# RsfS minibinder: substitutions at the W77 face

## The target and its site

The target was the bacterial ribosomal silencing factor RsfS, which binds the large ribosomal subunit and hinders its joining with the small one.

Target sequence: MTSLDKAFALAQAALDKKAYDLVLLEVEHLSSVADYFIIATGRSDVQVQAIVRGIQERMEREKVRPLSVEGLPHAHWVVLDYDDVVVHVFFEAAREFYRLERNWVDAQEVELPEPIRSQAKDLRLSAASATG

The site combined a strand surface around W77, V79 and D81, a loop from L30 to D35, and helix residues including A94, Y98, L100 and W104. It was largely greasy and aromatic, with acids (E70, D81, D83) and histidines (H74, H76, H88) around it.

The binder was a 67-residue minibinder that met this site mainly through helix 1 and the end of helix 3.

Starting binder: RKDEAIRKAIFRAMILLVEAEISGKSSEEYAEEFVEIFSEVAEKEKLSLEEAREIILEYIGQFLRLQ

Backbone model:
Amino acid sequence: MTSLDKAFALAQAALDKKAYDLVLLEVEHLSSVADYFIIATGRSDVQVQAIVRGIQERMEREKVRPLSVEGLPHAHWVVLDYDDVVVHVFFEAAREFYRLERNWVDAQEVELPEPIRSQAKDLRLSAASATG
Amino acid sequence: RKDEAIRKAIFRAMILLVEAEISGKSSEEYAEEFVEIFSEVAEKEKLSLEEAREIILEYIGQFLRLQ
């Protein structure tokens, strides 16, 4: 499994749990921590917990475990450290406050393959419509 | 890549900063947790406390674009 294949599997797992505003960034040349960052949003702390759990359950099926998971139980910002890929899951208010991807504007956004690209787009559109 | 203990500390400290900001809790309520993070890294990595603090805070500043 390449680092990119791992990133796609992690992204799919998050999207399967309805994470939205998901971006995949190539940061290999910008960060000494990882090759890829995934940044995604949950509507509530409860949904962030569900997203994190769903990611871990999905990756467990491939015998892939994170080096650490930080930010539980509060779940305002959870970091899942999968070594070469680091996943950031934000509660909506925390995502709005920090807009972490702005700090990495120089990073190449990686286009997701189908079918997860369409899934991510649909979730982004649904989140924008579901205000209220 | 950075050592696993340093990576963990960076993530814990970043999250702690955000939790402090969002909750409105005082820096004193979080100061002991920061010291624990830095001390654990210092011990595991055979660094001074100040060296551990500098490494962690420098990365956090770059990551969060704090001045």

Every verdict on binding below derives from a predicted interface score, and the structures are computed too; nothing was measured. Each variant was compared with the template, meaning the best design up to that point.

## Helix 1 over W77 and the acidic edge

The first variant carried K2Y, I15P and R65G. Its modelled interface improved, and it became the template. Binder Y2 packed against target S32 and V33, where K2 had made only slight contact with S32. P15 kept I15's contacts with G71, W77 and V79 but not the one with E70, while G65 gave up R65's hydrogen bond to the backbone of N103. The aromatic ring at position 2 may have suited the loop better than a flexible charged chain, but the three substitutions were not separated.

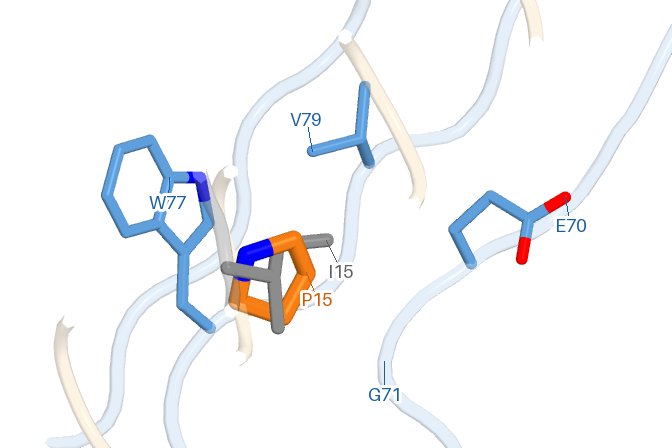
I15P on the binder, with the old side chain in gray, the new one in orange and target residues E70, G71, W77 and V79 in blue. In every panel, a dashed line is a polar contact in that particular model; the text follows the consensus of the predictions, so the two can differ.

The next variant combined R7D, I22W and Y59E. It scored far below the template, which was kept. R7 had formed a salt bridge with target D81 and hydrogen bonds to the backbone of V33 and D83; I22 had packed on F91, and Y59 had touched V33 and hydrogen-bonded to S31. The model gave no reliable placement for the variant, so its new contacts cannot be read. An acid at position 7 would probably be repelled by D81, though the other two changes could also have contributed.

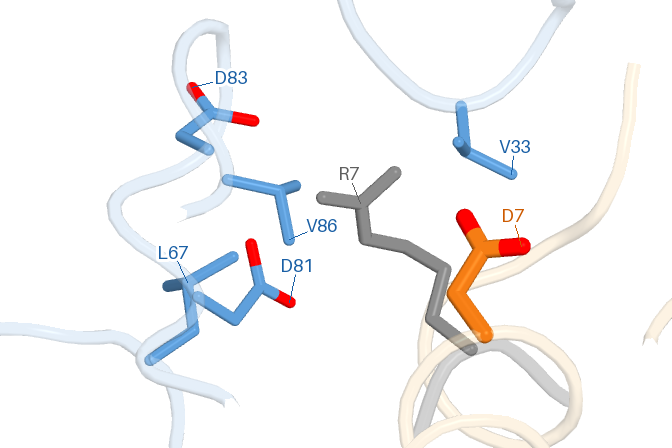
R7D, laid onto the earlier design's pose, with target residues V33, L67, D81, D83 and V86.

E19H was then tried alone. It was predicted to diminish binding, so the template stayed. E19 had packed on target H74 and H76 and hydrogen-bonded to H76; H19 reached only H74, again with a hydrogen bond. An acid probably suits this pair of histidines better than a third histidine, which lacks the full negative charge.

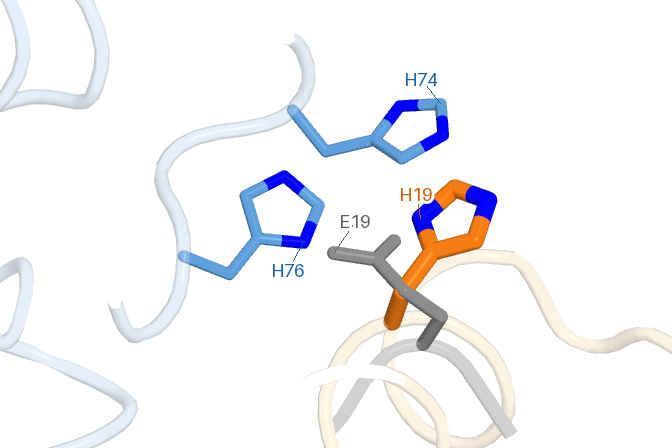
E19H beside target residues H74 and H76.

Another variant brought together Y2L, K8N and M14L. The modelled interface deteriorated, and the template was unchanged. L2 still packed on S32 and gained a backbone hydrogen bond there, but lost Y2's contact with V33. N8 removed a positive charge from the neighbourhood of E70, and L14 still lay against W77. Losing the ring at position 2 is a plausible cost, but no single change could be blamed.

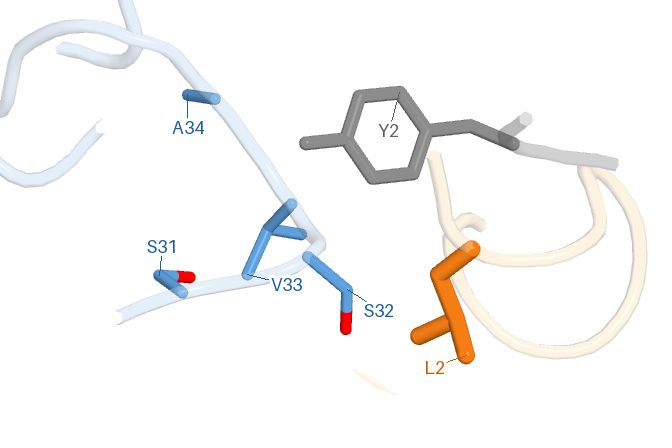
Y2L at the target loop residues S31, S32, V33 and A34.

M14L was next made by itself. It too scored below the template, which remained in place. Both M14 and L14 packed on target W77, so the listed contacts do not explain the loss. The result does show that methionine was preferred to leucine here, even though both are hydrophobic.

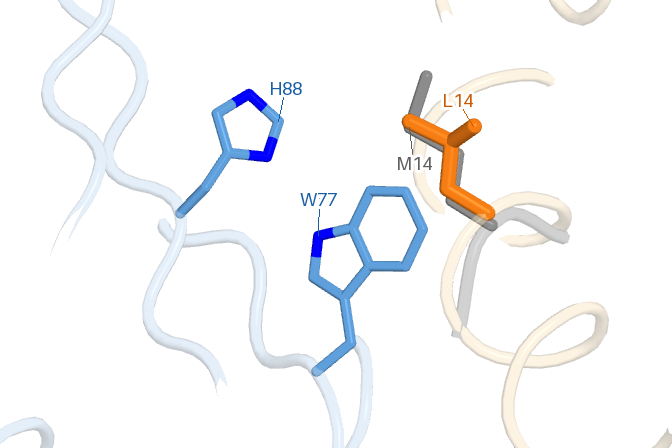
M14L, with target residues W77 and H88.

The following variant joined R7Y, F11K and V18I. Its modelled interface deteriorated badly, and the template was retained. Before the change, R7 held D81, F11 packed on V79, D81 and V86, and V18 sat among H76, W77, A94 and Y98. No dependable pose emerged afterwards. Y7 gave up a positive charge facing acids, and K11 put a charge where an aromatic ring had met valines; either might have hurt, and V18I cannot be judged from this mixture.

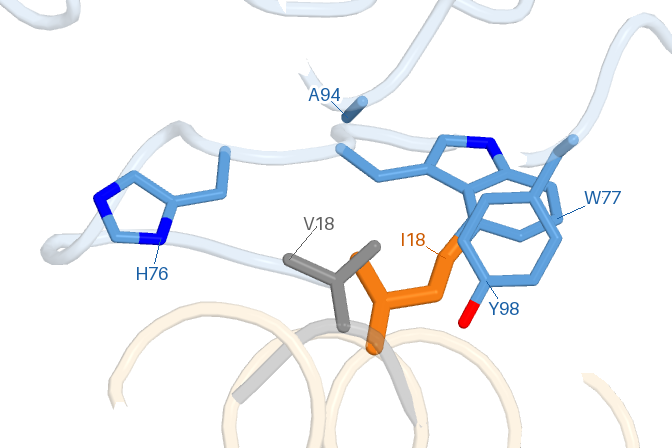
V18I among target residues H76, W77, A94 and Y98.

P15L tested position 15 alone. It was predicted to diminish binding, so P15 stayed in the template. L15 packed on E70, W77 and V79 but no longer on G71. Nearby, V18 lost its contacts with H76 and A94, and E19 lost its hydrogen bond to H76. The bulkier leucine may have disturbed these neighbours. Proline is usually awkward within a helix, yet the model favored it over leucine here.

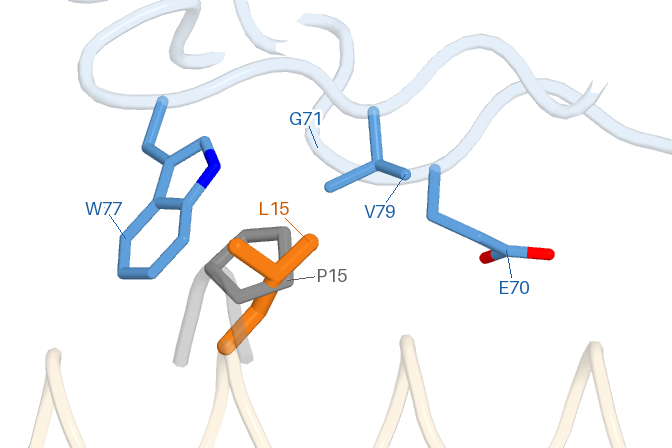
P15L over target residues E70, G71, W77 and V79.

## The helix 3 aromatic and the acidic strand

K8N, V18Q and F63I came as a set. This variant scored far below the template, which did not change. F63 had packed on target F37, W77, H88, L100 and W104; I63 kept only F37 and W104, along with the backbone hydrogen bond to W104. Q18 touched the same four residues as V18, but placed a polar group among largely hydrophobic ones. Both the smaller, non-aromatic I63 and the polar Q18 are plausible causes, and the set does not tell them apart.

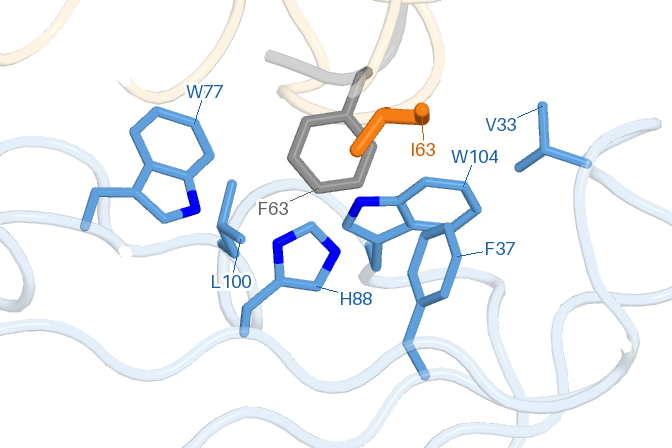
F63I near target residues V33, F37, W77, H88, L100 and W104.

R7Y was now made without companions. The modelled interface again deteriorated badly, and R7 was kept. The template's arginine had paired with D81 and hydrogen-bonded to the backbone of V33 and D83, whereas the variant had no trustworthy pose. Tyrosine can hydrogen-bond but carries no positive charge to answer D81, which probably accounts for much of the loss.

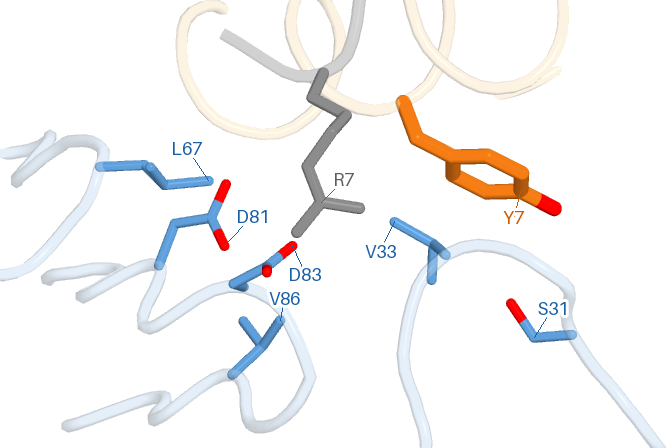
R7Y, with target residues S31, V33, L67, D81, D83 and V86.

## Helix 1 between H76 and Y98

L17M, E21K and I22D were combined next. The variant scored below the template, which stood. D22 exchanged I22's packing on target F91 for packing and a hydrogen bond at H76, while E19 lost both its packing and its hydrogen bond there. K21 made only slight contact with F97, where E21 had packed. The new acid may simply have displaced E19 at H76, but the three effects remain tangled.

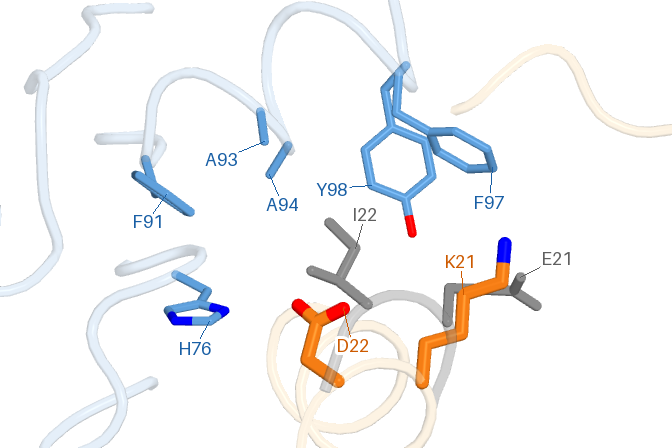
I22D and E21K, with target residues H76, F91, A93, A94, F97 and Y98.

V18L was a single substitution. It was predicted to boost binding, and L18 entered the template. Valine and leucine packed on the same four target residues: H76, W77, A94 and Y98. Leucine's extra size may have filled the space between them more fully. R1 also gained contacts with V33 and A34, although Y2 lost its own with V33.

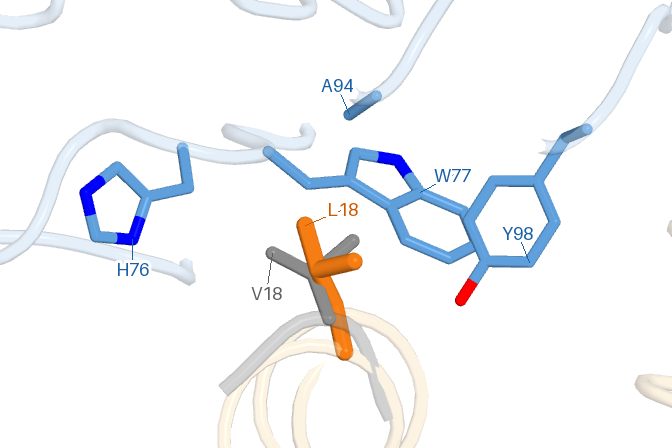
V18L between target residues H76, W77, A94 and Y98.

With L18 in place, E21H, K46G and F63I were tried together. The modelled interface deteriorated, and the template was not replaced. I63 touched V33, F37 and W104 but lost W77, H88 and L100. H21 still packed on F97, and position 46 touched nothing before or after. R1 lost its salt bridge with D35. The reduced aromatic contact at position 63 is a reasonable suspect, though not an isolated one.

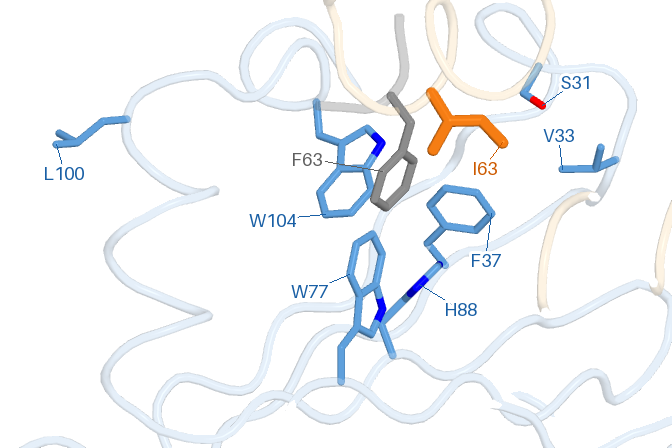
F63I, with target residues S31, V33, F37, W77, H88, L100 and W104.

## The E70 edge and the V33 loop

R12K scored level with the template, so R12 was kept. Both side chains packed on target E70. Their shared positive charge probably explains why the exchange mattered so little, even though F63 lost its contact with L100.

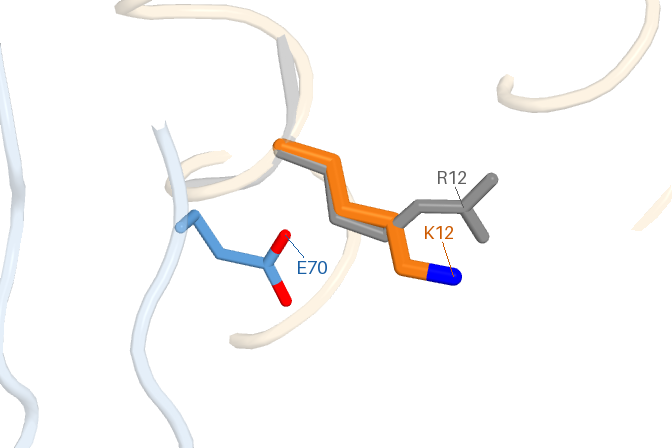
R12K beside target residue E70.

Y59E, alone this time, improved the modelled interface and was carried forward. E59 itself did less than Y59: it lost the hydrogen bond to S31 and made only slight contact with S32 and V33. The gains lay elsewhere, with a salt bridge from K8 to E70 and a hydrogen bond from Q62 to the backbone of L30. These may have outweighed the loss, but the contacts do not show how E59 brought them about.

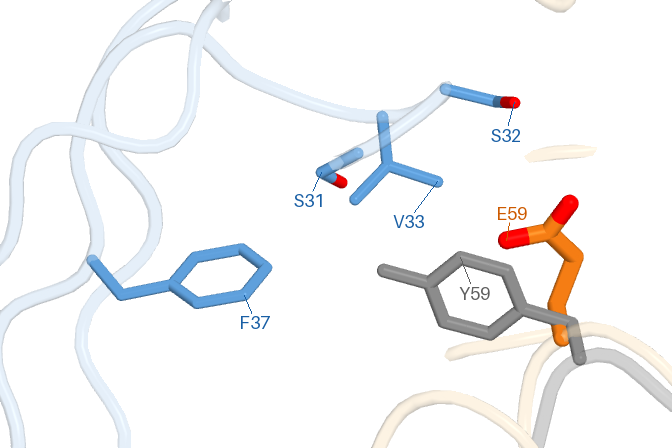
Y59E near target residues S31, S32, V33 and F37.

R7K left the prediction about the same, and the template kept its arginine. K7 preserved the salt bridge with D81 and the hydrogen bonds to the backbone of V33 and D83, and also packed on V33. A positive charge seems to be the main need here, which fits the heavy losses with R7D in its mixture and R7Y alone.

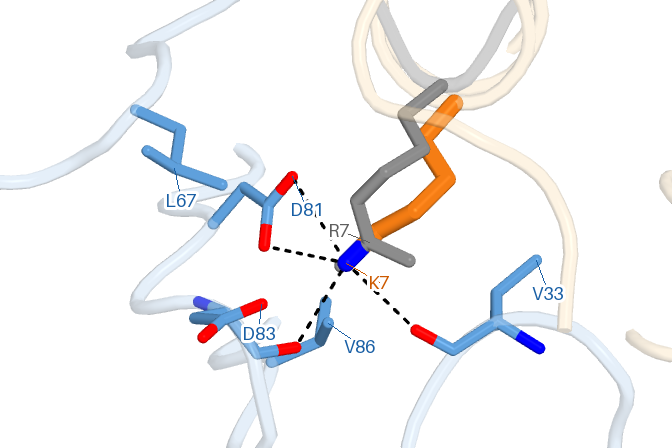
R7K, with target residues V33, L67, D81, D83 and V86.

Finally, R12K, Q62H and F63I were combined. The variant scored below the template, which was left as it was. K12 still packed on E70. H62 kept the side-chain hydrogen bond to the backbone of L30 but lost its own backbone hydrogen bond to N103. I63 retained only a backbone hydrogen bond to W104, losing all of F63's packing. That loss of aromatic contact may have weighed most, but Q62H was never tested separately.

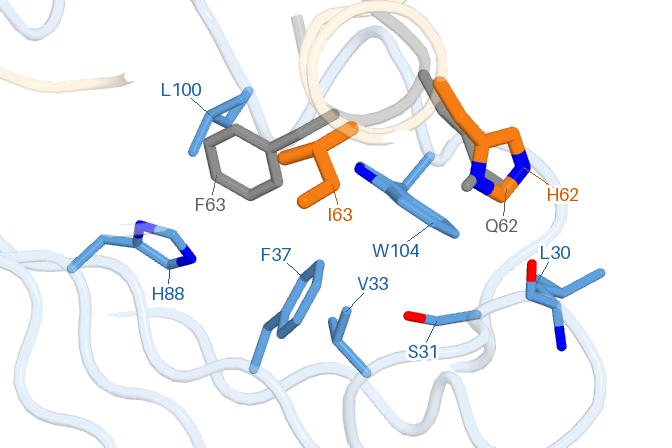
F63I and Q62H, with target residues L30, S31, V33, F37, H88, L100 and W104.

## What this target wants from a binder

The best design overall was the one completed by Y59E, carrying K2Y, I15P, V18L, Y59E and R65G relative to the start. It was predicted to be far better than the starting binder.

Final binder: RYDEAIRKAIFRAMPLLLEAEISGKSSEEYAEEFVEIFSEVAEKEKLSLEEAREIILEEIGQFLGLQ

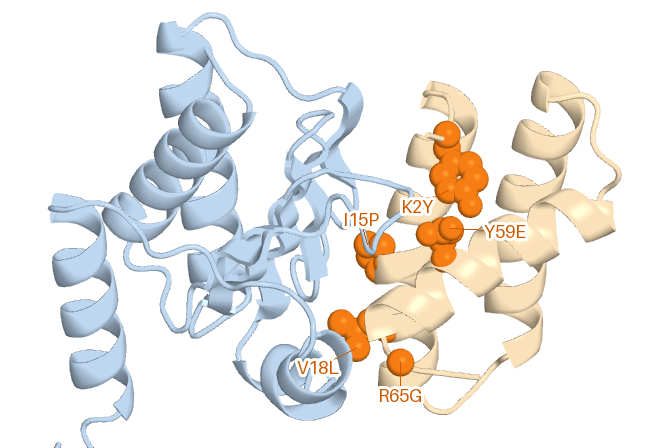
The whole final complex, with the target in pale blue, the binder in pale orange and the side chains that differ from the start as orange spheres.

The predictions favor a positive charge at binder position 7, facing target D81: lysine matched arginine, while tyrosine was very costly. Position 12, beside E70, likewise accepted either arginine or lysine.

Over W77, they favor methionine at 14, proline rather than leucine at 15, and leucine rather than valine at 18. Glutamine at 18 appeared only in a losing mixture, so polarity there is a risk rather than a proven fault. Glutamate suits position 19, next to H74 and H76.

At position 63, a large aromatic side chain appears valuable among F37, W77, H88, L100 and W104. Isoleucine lost contacts and accompanied a loss each time, but always with other changes. Tyrosine at position 2 has similar, unisolated support against the S32 and V33 loop.

Glutamate at 59 was favored despite its sparse contacts, a reminder that a contact list does not explain everything. The clearest thing to avoid is removing the positive charge opposite D81. Shrinking the aromatic at 63, or placing a charge at 11 where F11 meets V79 and V86, also looks unwise, though neither was tested alone.